Designing a minibinder for a Larkinella TfoX/Sxy family protein

The target, a TfoX/Sxy family protein from Larkinella: MAYNEKLANRVREELASFPTLEEQTKRGGLSFRIDHKLVVHVKDDELMIRCEKEMTDELSGRPGARPYVMKGRQVMKGWLLIDPVGTSRQADLTDWLIITLAATARAKTTRKRAK

The starting binder, 64 residues long: SEEALRREFLEMLREMRRTLSLREIFEIIRPASRPRYATEEDYFRAALREMRRALRRRRRRRRR

Computed backbone of the complex, before any changes:
Amino acid sequence: MAYNEKLANRVREELASFPTLEEQTKRGGLSFRIDHKLVVHVKDDELMIRCEKEMTDELSGRPGARPYVMKGRQVMKGWLLIDPVGTSRQADLTDWLIITLAATARAKTTRKRAK
Amino acid sequence: SEEALRREFLEMLREMRRTLSLREIFEIIRPASRPRYATEEDYFRAALREMRRALRRRRRRRRR
């Protein structure tokens, strides 16, 4: 169970002003939620963020970015993984956070089926 | 076109970052995120409208 604590701290500091910010350890990483919606997941040295589904292919062309792929090789449009080259500069990290926040604002609160 | 509006949306986000916090940007975009839109172009137009309005309000306060 591991995630880069320095990367997680950088994310935490950028999101600290959100009164609904929540953190949870999950799947060996650290999840950040705003308004009960996953905004960022940090695992190992990677950042997972939300984006508009229509932007997935375009944003995957940026340094360090690729589409999130579930086990079974299903591409999850609207989610990206960002390697350290894509988050090394503060400006680059902030750009990804803005992207995931904008997409999160449009995301519906997904409630699991009751029960 | 949708691609042109998408690019403009991303550029405006970068512009807002220079003077606004992530929280402030989120709150500016949120009203445009509530309605359902027939096209993504309509969404980007609505979001850009909100962002431009917010920047105009901040420029009005440059007298300080």

The site centres on a target helix bearing Ile98, Leu101, Ala102 and Ala105, with target Phe18 on one side and Met55 on the other. Charged target residues line the rim, including Glu14, Asp35, Glu52, Glu54, Glu58, Asp95 and Arg106. The binder's first helix runs from target Met55 to Asp95, its second covers target Phe18 and Leu101, and its third approaches target Glu54 and Arg106.

Every structure and effect described here comes from a computer prediction, not a measurement. Each variant is built on the best design so far, called the reference, and compared with it.

1. Problem: Is the R17F variant predicted to bind better than the reference, worse, or the same? Solution: Worse. In the binder's first helix, Arg17 lies against target Thr94 and Ile98 and forms a salt bridge with Asp95. Phenylalanine keeps the packing but cannot pair with an acid, which probably accounts for the loss in this setting.

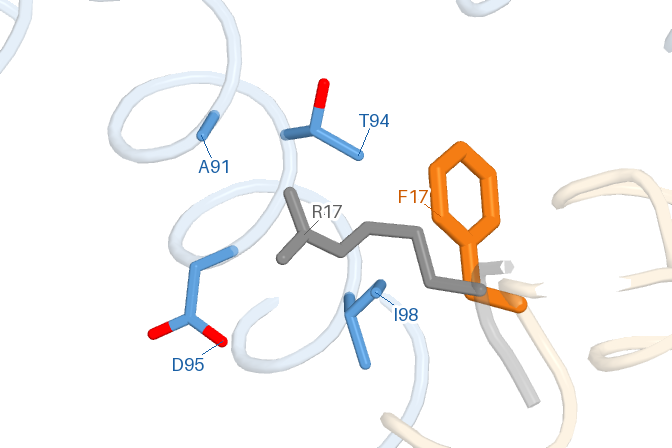
R17F beside target Thr94, Asp95 and Ile98, with the old side chain gray, the new one orange and target residues blue. These views use one predicted model apiece and draw its polar contacts as dashes; a bond that most other predictions lack is treated as absent in the text.

2. Problem: R6F/L13R/R17Q and the reference should bind about equally. True or false? Solution: False; predicted binding is worse. Binder Phe6 trades a salt bridge to target Glu58 for contact with Leu59 and Ile99. Binder Arg13 takes over the bridge to target Asp95, while binder Gln17 hydrogen-bonds to target Glu14. The binder shifts, and its Phe9 and Leu10 leave target Met55, a loss that may outweigh the new contacts.

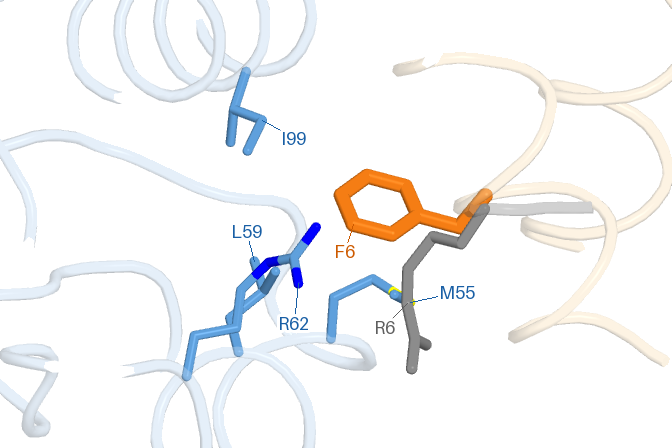
R6F near target Met55, Leu59 and Ile99, with the old binder laid onto the new pose.

3. Problem: Is L10F/F26M/S33T worth pursuing for binding? Solution: No, it is predicted to bind worse. The pose changes, and binder position 10 moves from target Met55 to Asp95, an unpromising partner for a nonpolar ring. In the second helix, binder Met26 lacks the old ring's contacts with target Phe18 and Ala105, and binder Thr33 meets target Ala102 instead of Ala105 and Arg106. Any of the swaps could be responsible.

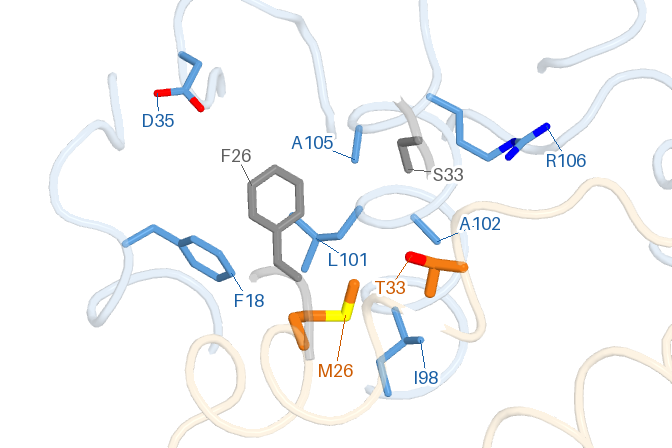
F26M and S33T among target Phe18, Leu101, Ala102, Ala105 and Arg106.

4. Problem: Would L13Y/R23V/Y43D be a step backward? Solution: Yes, modelled binding worsens. Binder Tyr13 adds contact with target Ala102, but binder Val23 gives up target Pro19 and a hydrogen bond to the Ser17 backbone. Binder Asp43, despite its complementary charge, hardly reaches target Arg106, where tyrosine rests in the reference. The shorter side chains may cost more than the larger one adds.

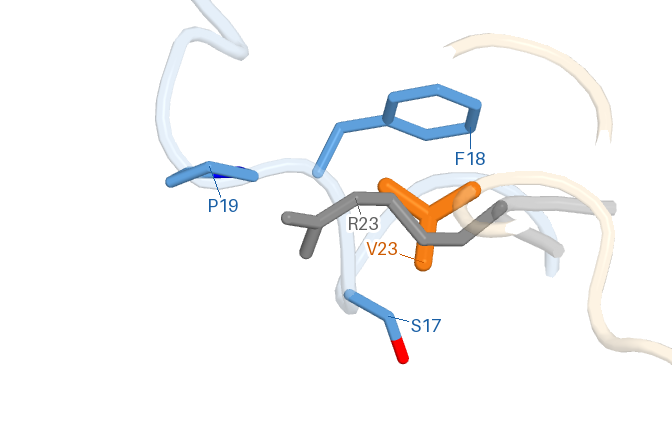
R23V beside target Ser17, Phe18 and Pro19.

5. Problem: Might E2Q/F9L/S33R be expected to bind more poorly? Solution: Yes, poorer binding is expected. None of the new side chains holds a lasting contact. Binder Glu2 has little to lose, so the likelier costs are the departure of binder Phe9 from target Met55 and Ala102, and of binder Ser33 from target Ala105 and Arg106.

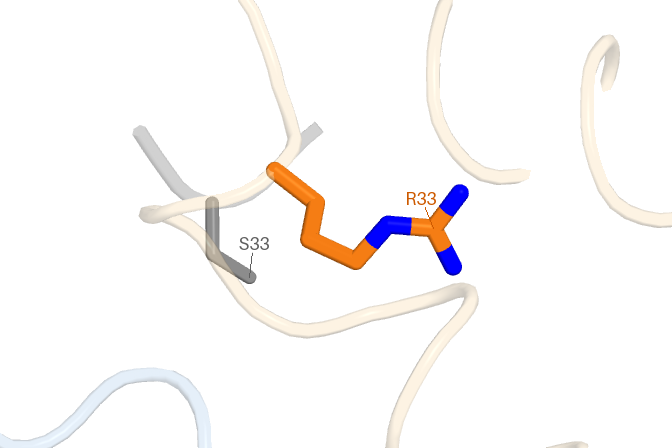
S33R, with the old binder laid onto the new pose and no target residue close enough to draw.

6. Problem: How should R6S/L22Y/R30Q bind compared with the reference: better, worse, or the same? Solution: Better, by prediction, and it becomes the reference. Binder Tyr22 keeps leucine's place among target Phe18, Leu97, Ile98 and Leu101, and adds hydrogen bonds to target Glu14 and Thr94. A ring with a polar tip suits a greasy patch with a polar edge, though the swap is not tested alone. The gain comes even though binder positions 6, 17 and 30 lose their salt bridges to target Glu58, Asp95 and Asp35, respectively.

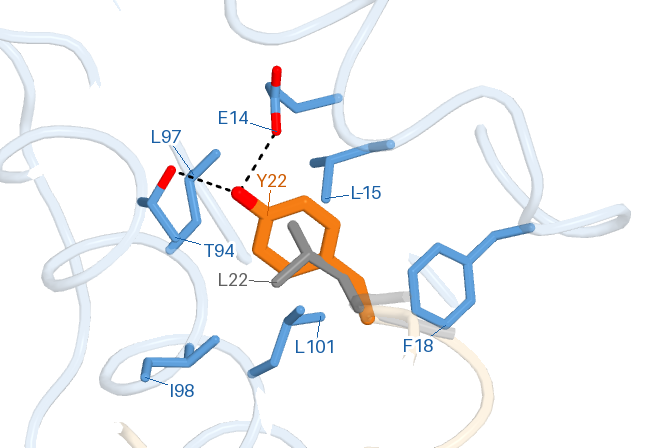
L22Y among target Glu14, Phe18, Thr94, Leu97, Ile98 and Leu101.

7. Problem: F44Y should leave binding about where it is. True or false? Solution: False; the variant is predicted to bind better and is carried forward. In the binder's third helix, Phe44 rests against target Glu52. Tyrosine lies against both target Glu52 and Glu54 and hydrogen-bonds to them. Only a hydroxyl has been added, so giving these acids a polar partner is the likely benefit.

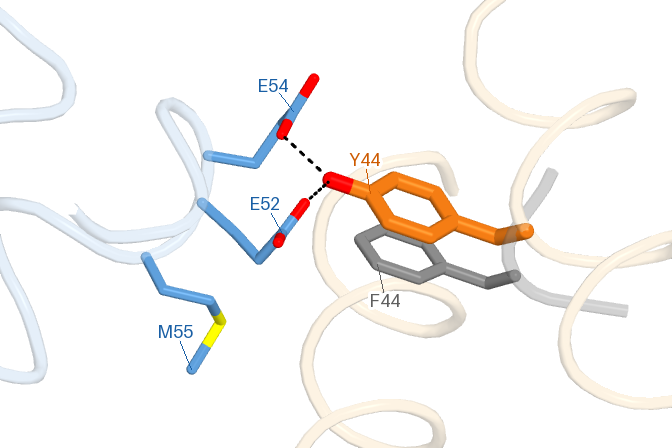
F44Y beside target Glu52, Glu54 and Met55.

8. Problem: Does E2Q/L10M/R23K merit pursuing? Solution: No, computed binding is far worse. Binder Gln2 replaces a like-charge encounter with a hydrogen bond to target Glu54, and binder Met10 extends to target Ile99, both apparently favorable. Binder Lys23, however, loses arginine's hold on target Pro19 and the Ser17 backbone, and binder Arg7 leaves target Met55. These losses may contribute, but hardly explain so large a drop.

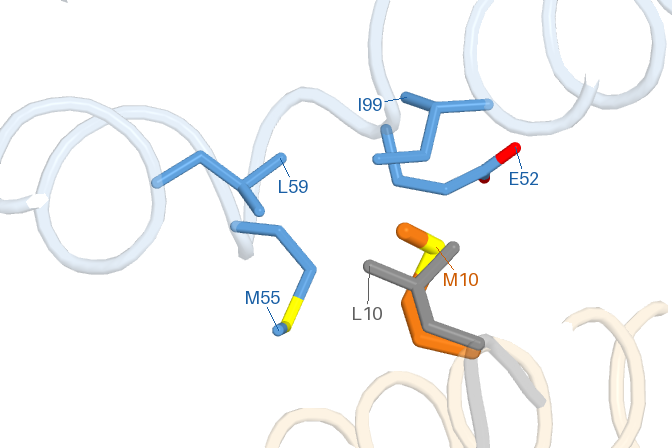
L10M near target Met55, Leu59 and Ile99.

9. Problem: Would R7K/F26Y/Y43I set this binder back? Solution: Yes, predicted binding worsens greatly. Binder Lys7 preserves the salt bridge to target Glu58, and binder Tyr26 adds contact with target Thr104. Binder Ile43, though, only grazes target Arg106, and the whole binder shifts. Losing the ring that lies along that arginine is a plausible cause, although the swaps are not separated.

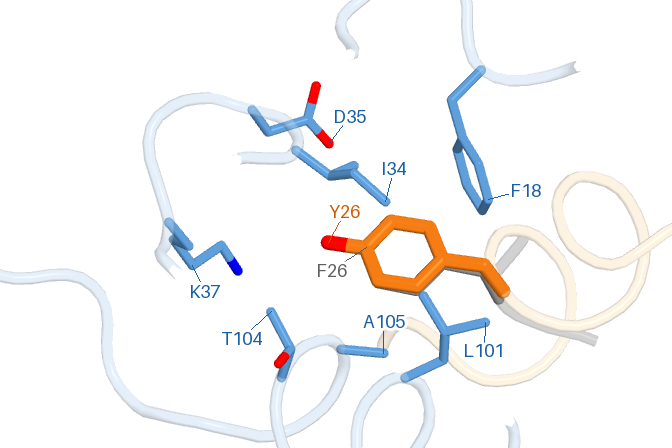
F26Y among target Phe18, Ile34, Asp35, Leu101 and Thr104.

10. Problem: Should we expect poorer binding from R14K/Q30H/E40V? Solution: Yes, far poorer binding is expected. In the reference, binder Arg14 pairs with target Asp95, binder Glu40 pairs with target Arg106, and binder Gln30 brushes target Asp35. The variant cannot be placed reliably on the target, so there are no new contacts to explain the result.

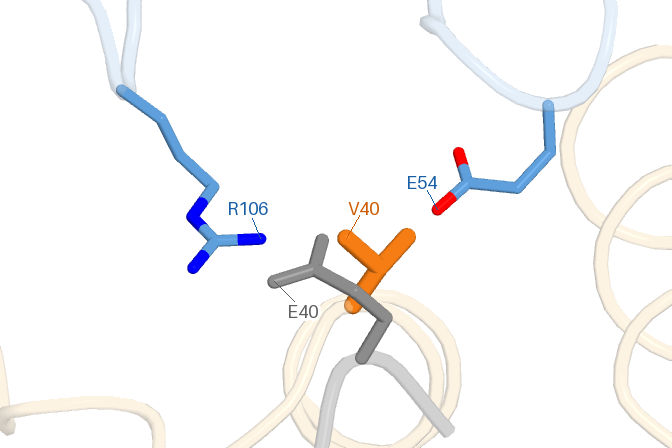
E40V near target Glu54 and Arg106, with the variant laid onto the earlier design's pose.

11. Problem: Is L20F/F26Y/M51L better, worse, or the same in predicted binding? Solution: Better, and it is the new reference. Binder Tyr26 keeps phenylalanine's contacts with target Phe18, Ile34, Leu101 and Ala105, adds Thr104, and hydrogen-bonds to Asp35. Binder positions 20, in a loop, and 51, in the third helix, have no consistent target partner before or after. That makes F26Y the likeliest contributor, but the others could act through the fold, and variant 9 shows that this tyrosine guarantees nothing.

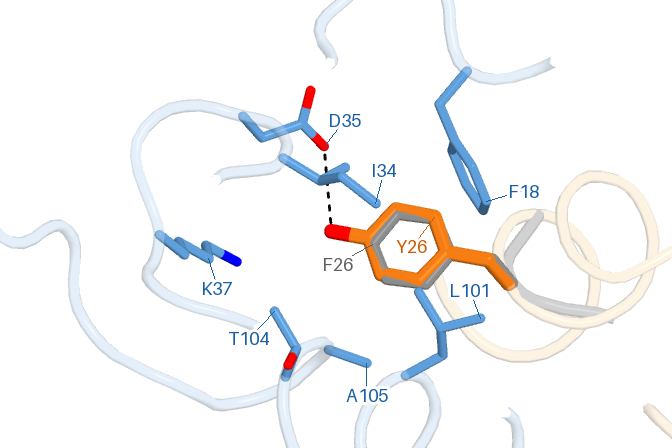
F26Y with target Phe18, Ile34, Asp35, Thr104 and Ala105.

12. Problem: L10K/L13V/R23I should bind about as well as the reference. True or false? Solution: False; it is predicted to bind far worse. No dependable pose emerges, so we can reason only from the old contacts. Lysine brings a charge to where binder Leu10 meets nonpolar target Met55, Leu59 and Ile99. Valine shortens binder Leu13 opposite target Ala102, and isoleucine cannot reproduce the hydrogen bond from binder Arg23 to target Ser17. Each could hurt.

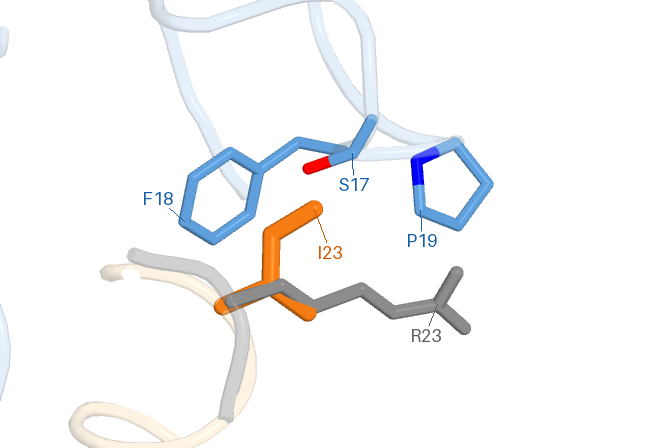
R23I near target Ser17, Phe18 and Pro19, with the variant laid onto the earlier design's pose.

13. Problem: Is E27L worth pursuing? Solution: Not for binding, which is predicted to be about unchanged, so the reference stays. Neither side chain at this position in the binder's second helix engages the target steadily. Binder Arg23 loses its hydrogen bond to target Ser17 without evident cost, suggesting that this bond alone is dispensable.

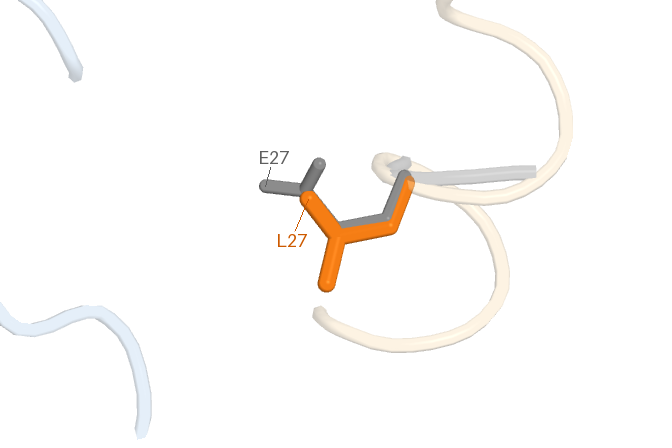
E27L, with no target residue near enough to be shown.

14. Problem: Would E2T/R14K/E40I be a step backward? Solution: No, the prediction is more like standing still, and the swaps are not kept. Binder Lys14 maintains the salt bridge to target Asp95. Binder Thr2 and Ile40 remove negative charges near target Glu54, but the bridge from binder position 40 to target Arg106 goes too. These effects may cancel, or may each be small.

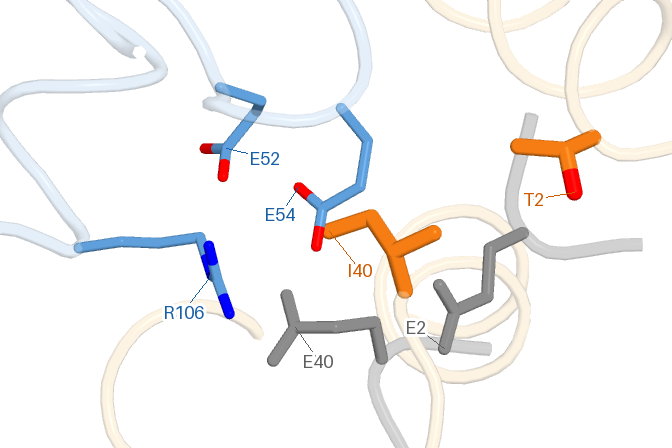
E40I and E2T near target Glu52, Glu54 and Arg106.

15. Problem: Might E2L be expected to weaken binding? Solution: No; modelled binding is similar, and the reference stands. Leucine at the start of the binder's first helix touches target Glu54 and removes a like charge from beside it. Evidently that repulsion matters little, perhaps because water screens it.

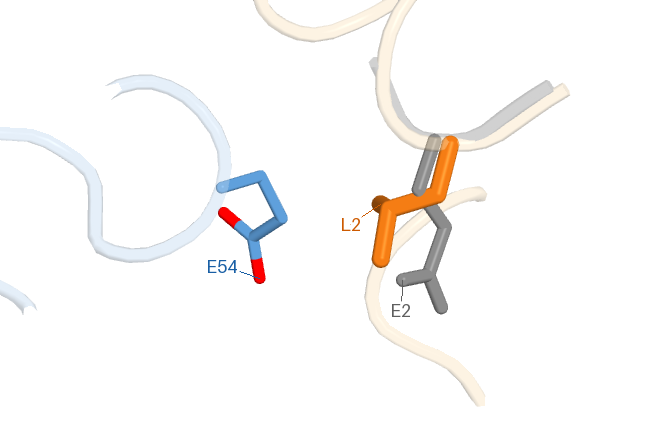
E2L beside target Glu54.

16. Problem: Should Y44R bind better than the reference, worse, or the same? Solution: Far worse, according to the prediction. Binder Arg44 makes salt bridges with target Glu52 and Glu54, replacing tyrosine's hydrogen bonds and packing, while binder Arg7 loses contact with target Met55. Opposite charges look attractive on paper, but this spot seems to favor the fit of a rigid ring.

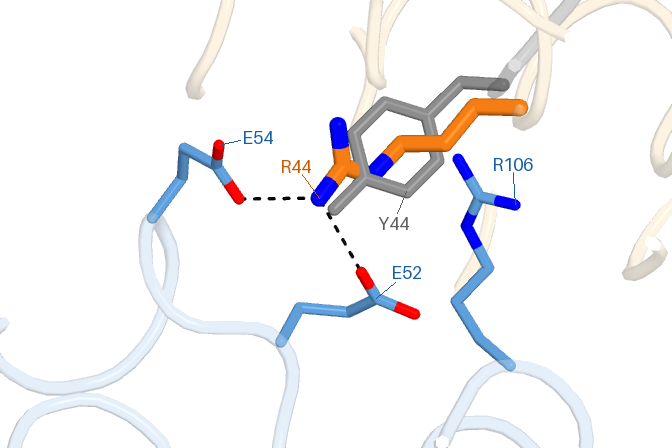
Y44R with target Glu52, Glu54 and Arg106.

17. Problem: R23K/I29N/Y44K and the reference should bind about equally. True or false? Solution: False; computed binding is far worse. Binder Lys44, like arginine, exchanges ring packing for salt bridges to target Glu52 and Glu54. Binder Lys23 retains only target Phe18, and binder Asn29 gives up target Ala105 while gaining a hydrogen bond to Arg106. Variant 16 makes the lost ring a strong suspect, though all three swaps may contribute.

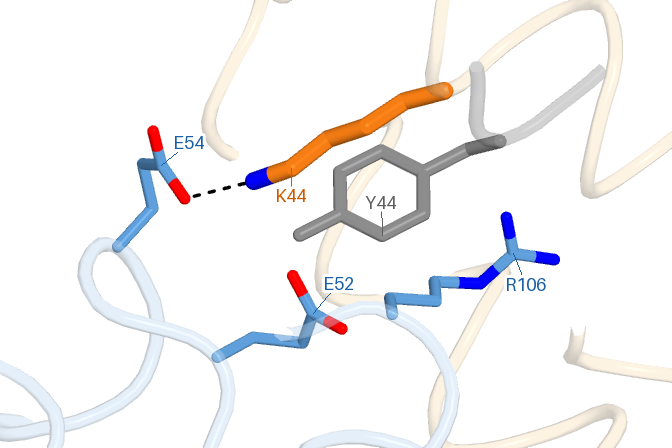
Y44K with target Glu52, Glu54 and Arg106.

18. Problem: Is I25V worth taking further? Solution: Not for binding; the prediction is essentially unchanged, and isoleucine stays. Binder Val25, in the second helix, still reaches target Ile98, so isoleucine's extra carbon appears to add little.

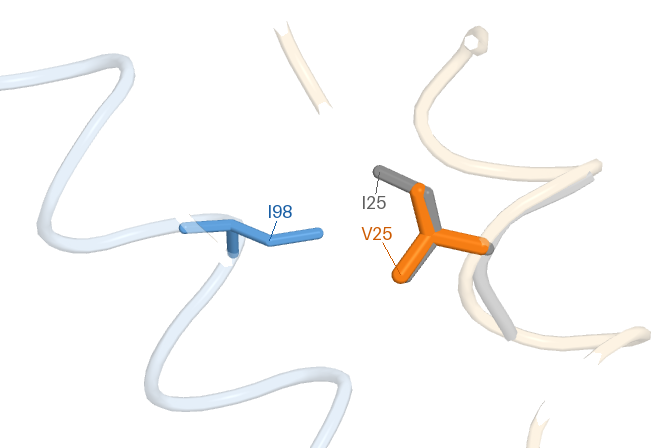
I25V beside target Ile98.

19. Problem: Would Y22L/A32I/Y43F move the binder backward? Solution: No, predicted binding holds about level, and the reference is retained. Binder Leu22 loses the hydrogen bonds to target Glu14 and Thr94 but still covers Phe18, Ile98 and Leu101. Binder Phe43 keeps a ring against target Arg106, and binder Ile32 finds no regular partner. Either the hydrogen bonds of binder Tyr22 matter less than variant 6 suggests, or other changes compensate, such as a new bond from binder Gln30 to target Asp35.

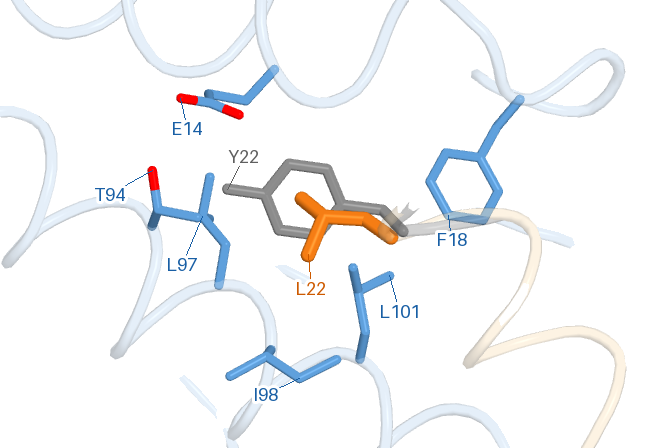
Y22L among target Glu14, Phe18, Thr94, Ile98 and Leu101.

The best design overall is variant 11: SEEALSREFLEMLREMRRTFSYREIYEIIQPASRPRYATEEDYYRAALRELRRALRRRRRRRRR

It combines R6S/L22Y/R30Q, F44Y and L20F/F26Y/M51L. It is predicted to bind far better than the starting design, and its interface is modelled with confidence.

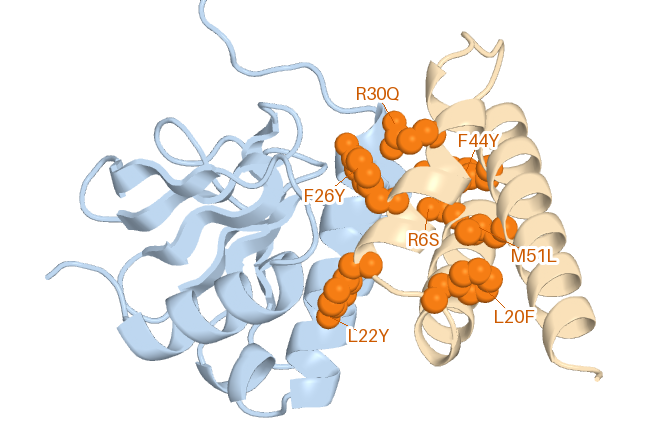
The final complex, with the target pale blue, the binder pale orange and side chains that differ from the start as orange spheres.

What, then, does this target want? The predictions favor a nonpolar core edged by aromatic rings. Binder positions 22 and 26 cover the patch around target Phe18 and Leu101. Tyrosine serves at both, reaching polar neighbors with its hydroxyl, though leucine appears workable at 22. Binder Phe9, Leu10, Leu13, Ile25 and Ile29 complete the nonpolar face from target Met55 to Ala105, with valine tolerated at binder position 25.

The clearest preference is for tyrosine at binder position 44, where it both packs against and hydrogen-bonds to target Glu52 and Glu54. The predictions also lean toward a ring at binder position 43, against target Arg106, and arginine at binder position 23, beside target Phe18 and Pro19, although that evidence comes only from combined swaps.

They argue against replacing binder Tyr44 with a flexible positive side chain and, less directly, against putting charge into the nonpolar face or removing the rings at binder positions 9, 26 and 43. Removing the like charge at binder position 2 brings no predicted gain. Throughout, the predictions favor preserving close packing and adding hydrogen bonds at its edge.